# A nanobody against the helix and strand face of SRP19

The binder covers a surface of the Vulcanisaeta signal recognition particle 19 kDa protein (SRP19) where a helix runs through a short loop into a β-strand, with a second helix at the margin. Structures and effects on binding all come from a structure prediction model, so they are plausible estimates rather than measurements.

Target sequence: MDRRDYWIIWTVYFDSSKSRGFGRKVPSNVAIKSPTIDELVKAISNLGLEFEVYGDKKHPGNWFEGPYGYVAVKKESAIRRFGSINKRRLLMLIARELVRIRQSTAQARSS

Starting nanobody sequence: QVQLQESGGGLVQPGGSLRLSCAASGTGADLRYAGWYRQAPGKERELVASIFKDGSAKYAESVEGRFTISRDNVKNTLYLQMNSLKPEDTAMYYCRDAYTHSWGQGTQVTVSS

Numbering is sequential along each chain and follows no antibody scheme. On the target, the helical part of the site spans Ile37 to Asn46, the loop Gly48 to Glu50, and the strand Phe51 to Tyr54. Each candidate is built on and compared with the reference, the best design so far.

## CDR3 and CDR2 across the strand and helix

The first candidate carries Y99W in CDR3, and the predicted effect is strongly positive. The model cannot place the starting nanobody reliably, whereas binder Trp99 now rests against target Val53 and Gly55. The larger indole plausibly supplies a nonpolar anchor, although there are no trustworthy tyrosine contacts for comparison. This candidate becomes the reference.

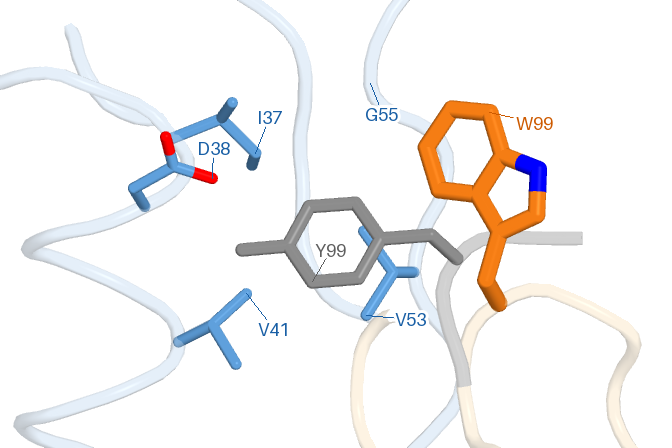
Y99W beside target Ile37, Asp38, Val41, Val53 and Gly55, with the old side chain in gray, the new one in orange and target residues in blue. Throughout, dashed lines are the polar contacts of just the one model drawn; only those that persist from model to model count as bonds in the text.

Combining S50T in CDR2 with A98P in CDR3 leaves predicted binding essentially unchanged. Binder Ser50 hydrogen-bonds to target Ser45, which threonine only grazes. Binder Pro98, like alanine, lies against target Phe51 and keeps a main-chain hydrogen bond with Val53. Elsewhere, binder Lys58 reaches target Ser45 and binder Arg96 forms a salt bridge with target Glu52, perhaps offsetting the lost bond. Neither substitution is kept.

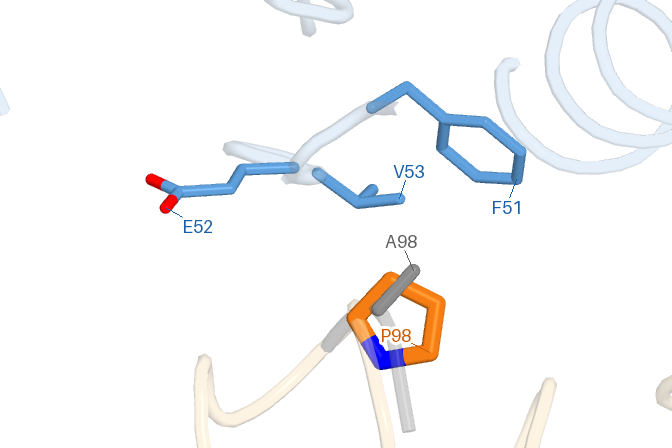
A98P beside target Phe51, Glu52 and Val53.

The CDR2 pair S50L and K58S scores about level with the reference. Leucine trades the hydrogen bond to target Ser45 for nonpolar contact with Phe51, while binder Ser58 hydrogen-bonds to target Asn46, against which the lysine lay. Binder Leu47 and Phe52 gain contacts on the helix, but binder Lys53 loses its salt bridge to target Asp38. These exchanges appear to cancel, and the reference stands.

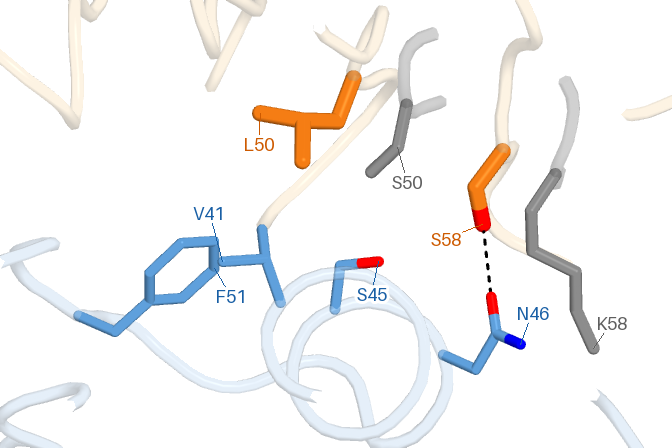
S50L and K58S with target Val41, Ser45, Asn46 and Phe51.

## The charged residues of the helix

Y33L in CDR1 together with D54V in CDR2 gives a large predicted loss. In the reference, binder Tyr33 hydrogen-bonds to target Asp38 and contacts Val41 and Val53, while binder Asp54 forms a salt bridge with target Lys42. The candidate has no reliable placement and is discarded. Removing both polar interactions may be responsible, but their contributions cannot be separated.

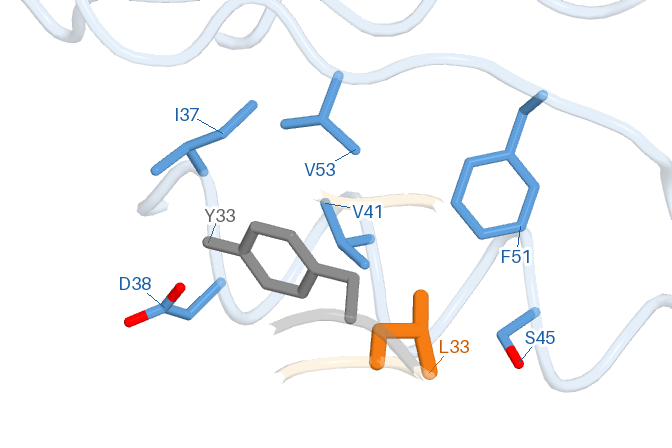
Y33L with target Ile37, Asp38, Val41, Ser45, Phe51 and Val53.

With S56R in CDR2, the nanobody is expected to be a weaker binder. Serine hydrogen-bonds to target Lys42, whereas arginine brings a positive charge close to that lysine. The salt bridge from binder Lys53 to target Asp38 also disappears. Charge repulsion is a likely cause, and serine is retained.

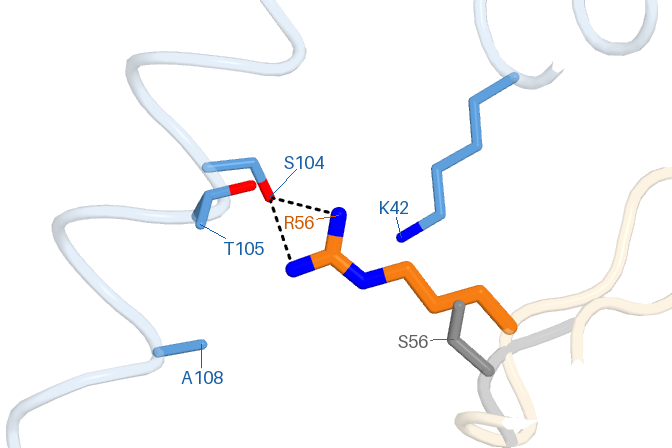
S56R with target Lys42, Ser104, Thr105 and Ala108.

## CDR3 along the strand

The H101V candidate scores below the reference. Binder His101 lies against target Glu52 and Tyr54 and hydrogen-bonds to the backbone of Val53. Valine keeps only the Glu52 contact. Its short side chain has no hydrogen-bonding group, which probably accounts for the loss, and histidine stays.

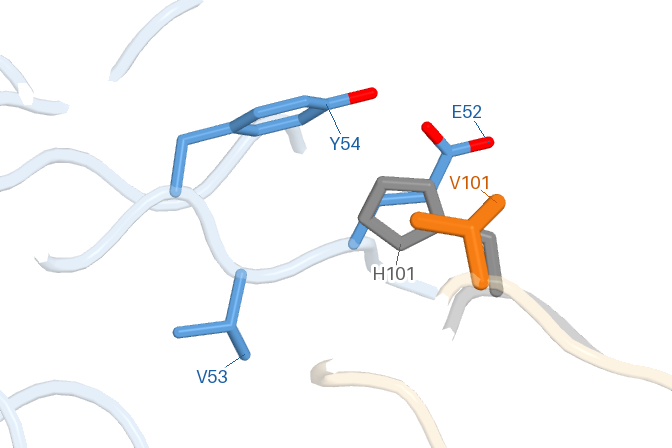
H101V beside target Glu52, Val53 and Tyr54.

## The center of the interface

Predicted binding is much weaker with Y33R in CDR1 and F52W in CDR2. The reference sets binder Tyr33 between helix and strand, and binder Phe52 against target Lys42 and Ser45. With both replaced, the model finds no dependable arrangement. A charge near the target's valines or extra bulk against its helix could be responsible, and neither substitution is carried forward.

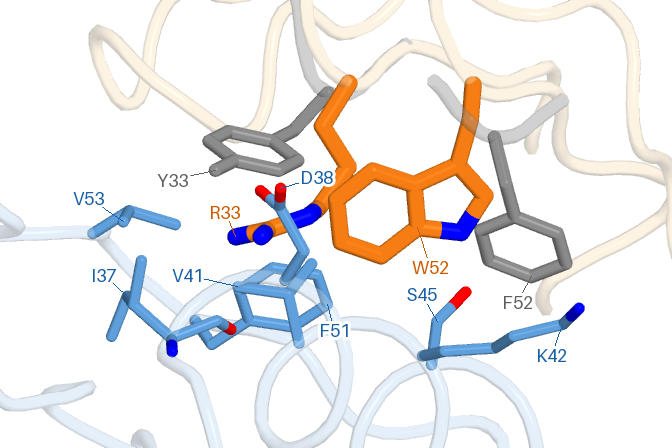
Y33R and F52W laid onto the earlier design's pose, near target Asp38, Val41, Lys42, Ser45 and Val53.

F52V alone yields a predicted gain. Where binder Phe52 rests on target Lys42 and Ser45, valine only brushes Val41 and Ser45. New contacts form around it: binder Leu47 with target Glu50, binder Asp54 with target Lys42, and binder Lys58 with target Gly48. Binder Glu44 leaves target Arg80, and binder Arg96 loses a hydrogen bond to the backbone of target Phe51. The smaller side chain may let its neighbors settle closer to the target. This candidate becomes the reference.

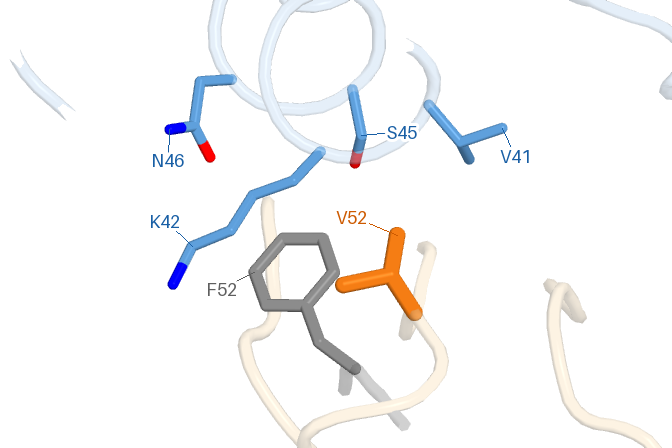
F52V facing target Val41, Lys42, Ser45 and Asn46.

For Y33F with R96N in CDR3, the predicted effect is negative. Binder Phe33 contacts target Asp38 and Val41 but lacks the hydroxyl that bonded to Asp38. Binder Asn96 makes no persistent contact in place of the arginine's salt bridge to target Glu52, and binder His101 loosens its hold on the strand. Either lost polar interaction could matter, and the pair is dropped.

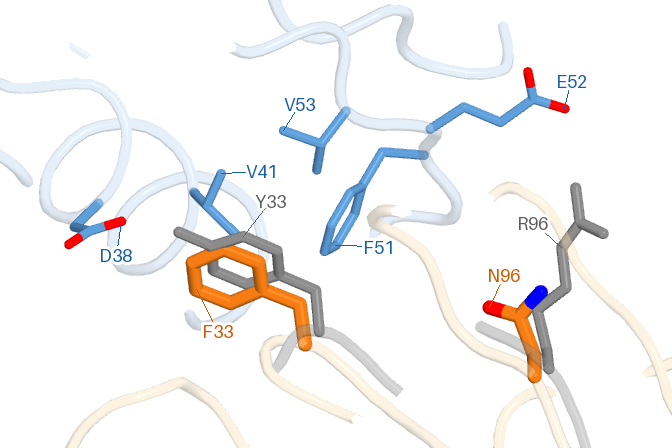
Y33F and R96N with target Asp38, Val41, Phe51, Glu52 and Val53.

S50R in CDR2 scores far below the reference. Arginine preserves the hydrogen bond to target Ser45, adds others to the backbone of Ser45 and Leu49, and lies against Ser45 and Phe51, while binder Lys58 loses contact with target Gly48. These contacts do not explain so large a loss, a reminder that added hydrogen bonds need not improve a design. Serine remains.

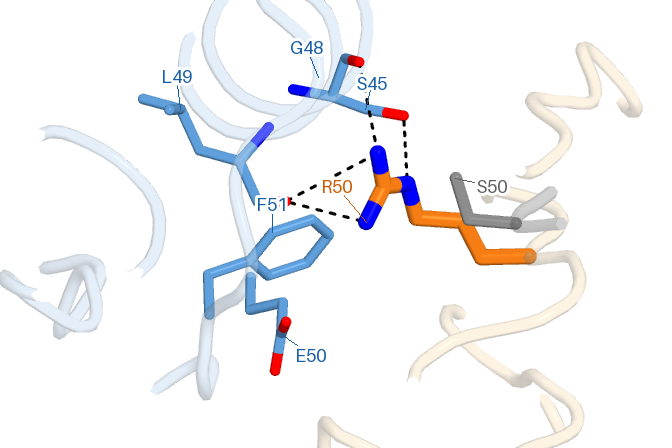
S50R with target Ser45, Gly48, Leu49, Glu50 and Phe51.

A candidate bearing Y33R and S56R is expected to be a much weaker binder. In the reference, binder Tyr33 engages target Asp38, Val41 and Val53, and binder Ser56 lightly touches target Lys42. The candidate cannot be placed with confidence and is set aside. Both arginines appeared in earlier losses, consistent with positive charge being poorly suited to these positions, although Y33R is never tested alone.

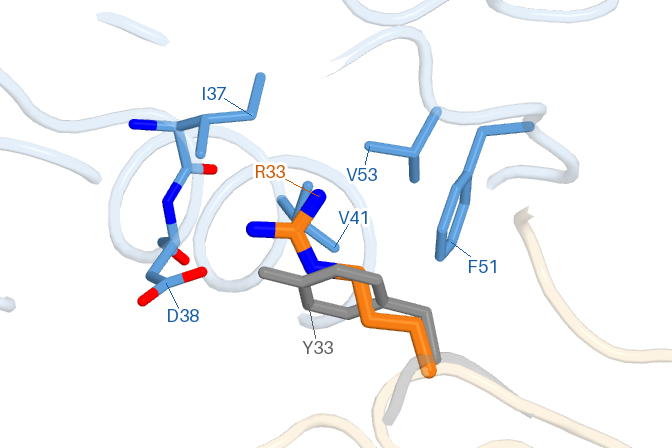
Y33R laid onto the earlier design's pose, with target Ile37, Asp38, Val41, Phe51 and Val53.

Predicted binding is stronger with Y33V in CDR1 and A98M in CDR3. Binder Val33 gives up the hydrogen bond to target Asp38 and sits against Val41 and Phe51. Binder Met98 keeps alanine's contact with target Phe51 and its main-chain bond with Val53. Binder Arg32 now pairs with target Asp38, binder Val52 meets target Val41, and binder Trp99 reaches target Ile37, though binder His101 loses some strand contacts. The nonpolar center may fit better, with the new salt bridge standing in for the tyrosine's bond. Both substitutions enter the reference, and neither can be credited alone.

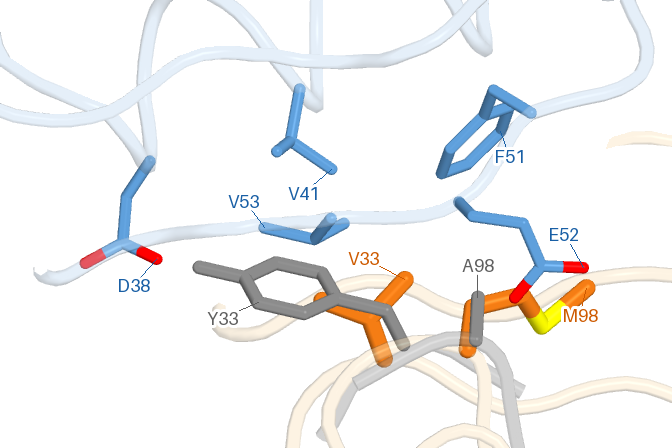
Y33V and A98M with target Asp38, Val41, Phe51, Glu52 and Val53.

## The end of the helix and the adjoining loop

V33A in CDR1 combined with K58G in CDR2 scores above the reference. Binder Ala33 still contacts target Phe51 but no longer Val41. Binder Lys58 lay against target Asn46 and Gly48 and bonded to the Asn46 backbone, whereas glycine only skims this stretch. Binder Leu47, Ser50 and Ser56 gain packing against target Leu49, Phe51 and Lys42, respectively. Binder Lys53 loses its salt bridge to target Asp38, and binder Asp54 its packing against target Lys42. Less bulk may again allow a closer approach, and both substitutions are carried forward.

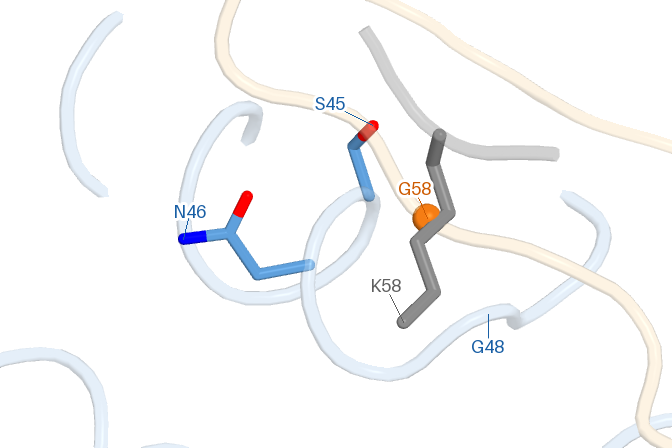
K58G beside target Ser45, Asn46 and Gly48.

I51Y in CDR2 produces a large predicted loss. Both isoleucine and tyrosine make only marginal contact with target Ser45, so the effect is probably indirect, perhaps through a reshaped CDR2. Binder Tyr59 gains a backbone hydrogen bond to target Arg81, but binder Leu47, Ser56 and Trp99 lose interactions with target Leu49, Asn46 and Val41, respectively. Isoleucine is retained.

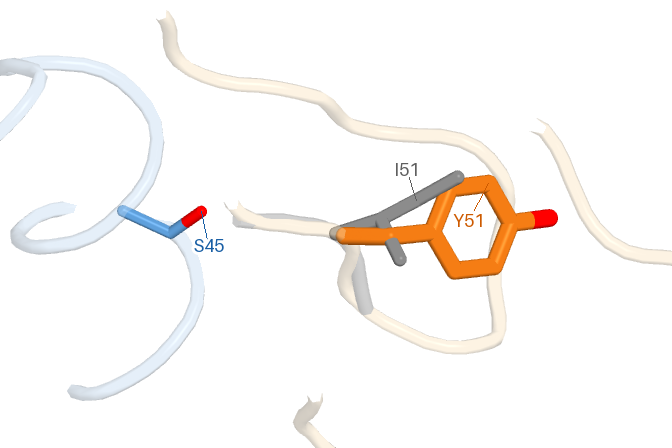
I51Y near target Ser45.

The predicted effect of G58A in CDR2 with W99Q in CDR3 is strongly negative. Alanine, like glycine, scarcely meets the target. Binder Trp99, however, spans target Ile37, Val41 and Val53, while glutamine just grazes Val53. Binder Leu47, Ser50 and Ser56 lose their recently gained packing, although binder Asp54 and His101 add contacts. Loss of the indole is a plausible cause, but the alanine may contribute. The reference is unchanged.

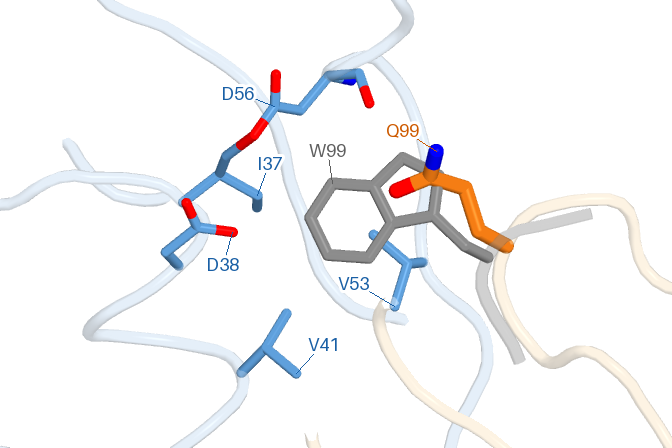
W99Q with target Ile37, Asp38, Val41, Val53 and Asp56.

With A57F and G58S in CDR2, predicted binding is far weaker. Binder Ala57 lightly touches target Ser45 and Asn46, phenylalanine finds no lasting contact, and binder Ser58 only brushes target Ser45 and Gly48. Binder Ser50 loses its interactions with target Ser45 and Phe51, and binder Leu47 leaves target Leu49. Added bulk at either position may shift this part of the nanobody, and neither substitution is kept.

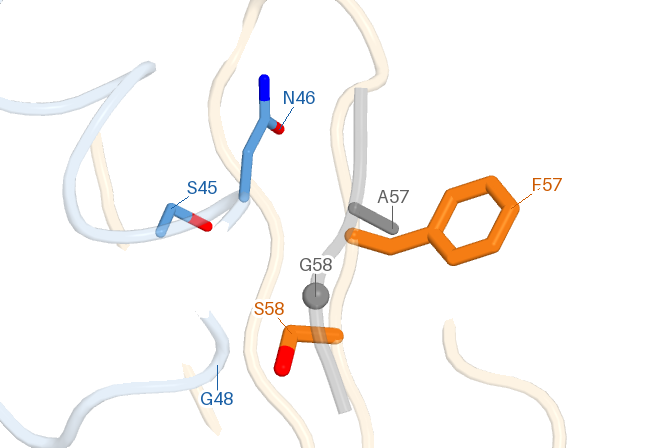
A57F and G58S beside target Ser45, Asn46 and Gly48.

## The interface as a whole

The best design is the reference established by V33A and K58G. It differs from the start by Y33A, F52V, K58G, A98M and Y99W, has a confidently modelled interface, and is expected to be a far stronger binder.

Final sequence: QVQLQESGGGLVQPGGSLRLSCAASGTGADLRAAGWYRQAPGKERELVASIVKDGSAGYAESVEGRFTISRDNVKNTLYLQMNSLKPEDTAMYYCRDMWTHSWGQGTQVTVSS

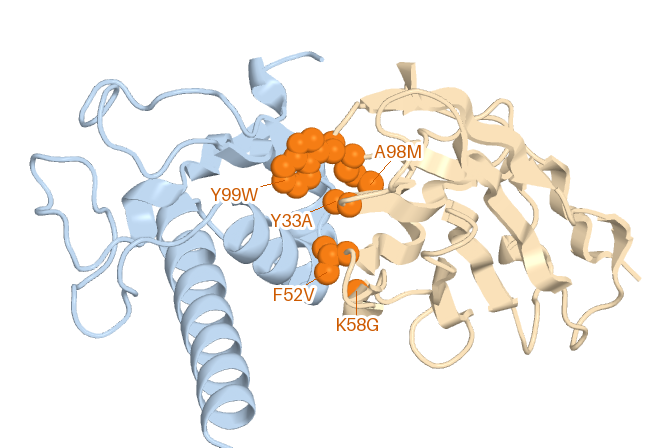
The whole final complex, with the target in pale blue, the binder in pale orange and side chains that differ from the start as orange spheres.

The predictions favor a binder that covers the nonpolar patch between helix and strand. Binder Trp99, the clearest single gain, lies over target Ile37, Val41 and Val53, while binder Ala33 and Met98 meet target Phe51. Along the strand, the main chain of binder Met98 and the ring of His101 hydrogen-bond to the backbone of target Val53. Complementary charges surround this center: binder Arg32, Asp54 and Arg96 pair with target Asp38, Lys42 and Glu52, and the binder's framework Glu44 and Glu64 with target Lys74 and Arg81. Binder Tyr37 and Leu47 cover the target's loop.

In CDR2, the predictions favor compact side chains, with valine at 52, serine at 56 and, on the evidence of paired substitutions only, alanine at 57 and glycine at 58. Serine suits binder position 50, where threonine and leucine also appear tolerated. The single substitutions to avoid are arginine at 50 or 56, tyrosine at 51 and valine at 101. Paired losses also argue against arginine at 33 and against giving up binder Asp54, Arg96 or Trp99.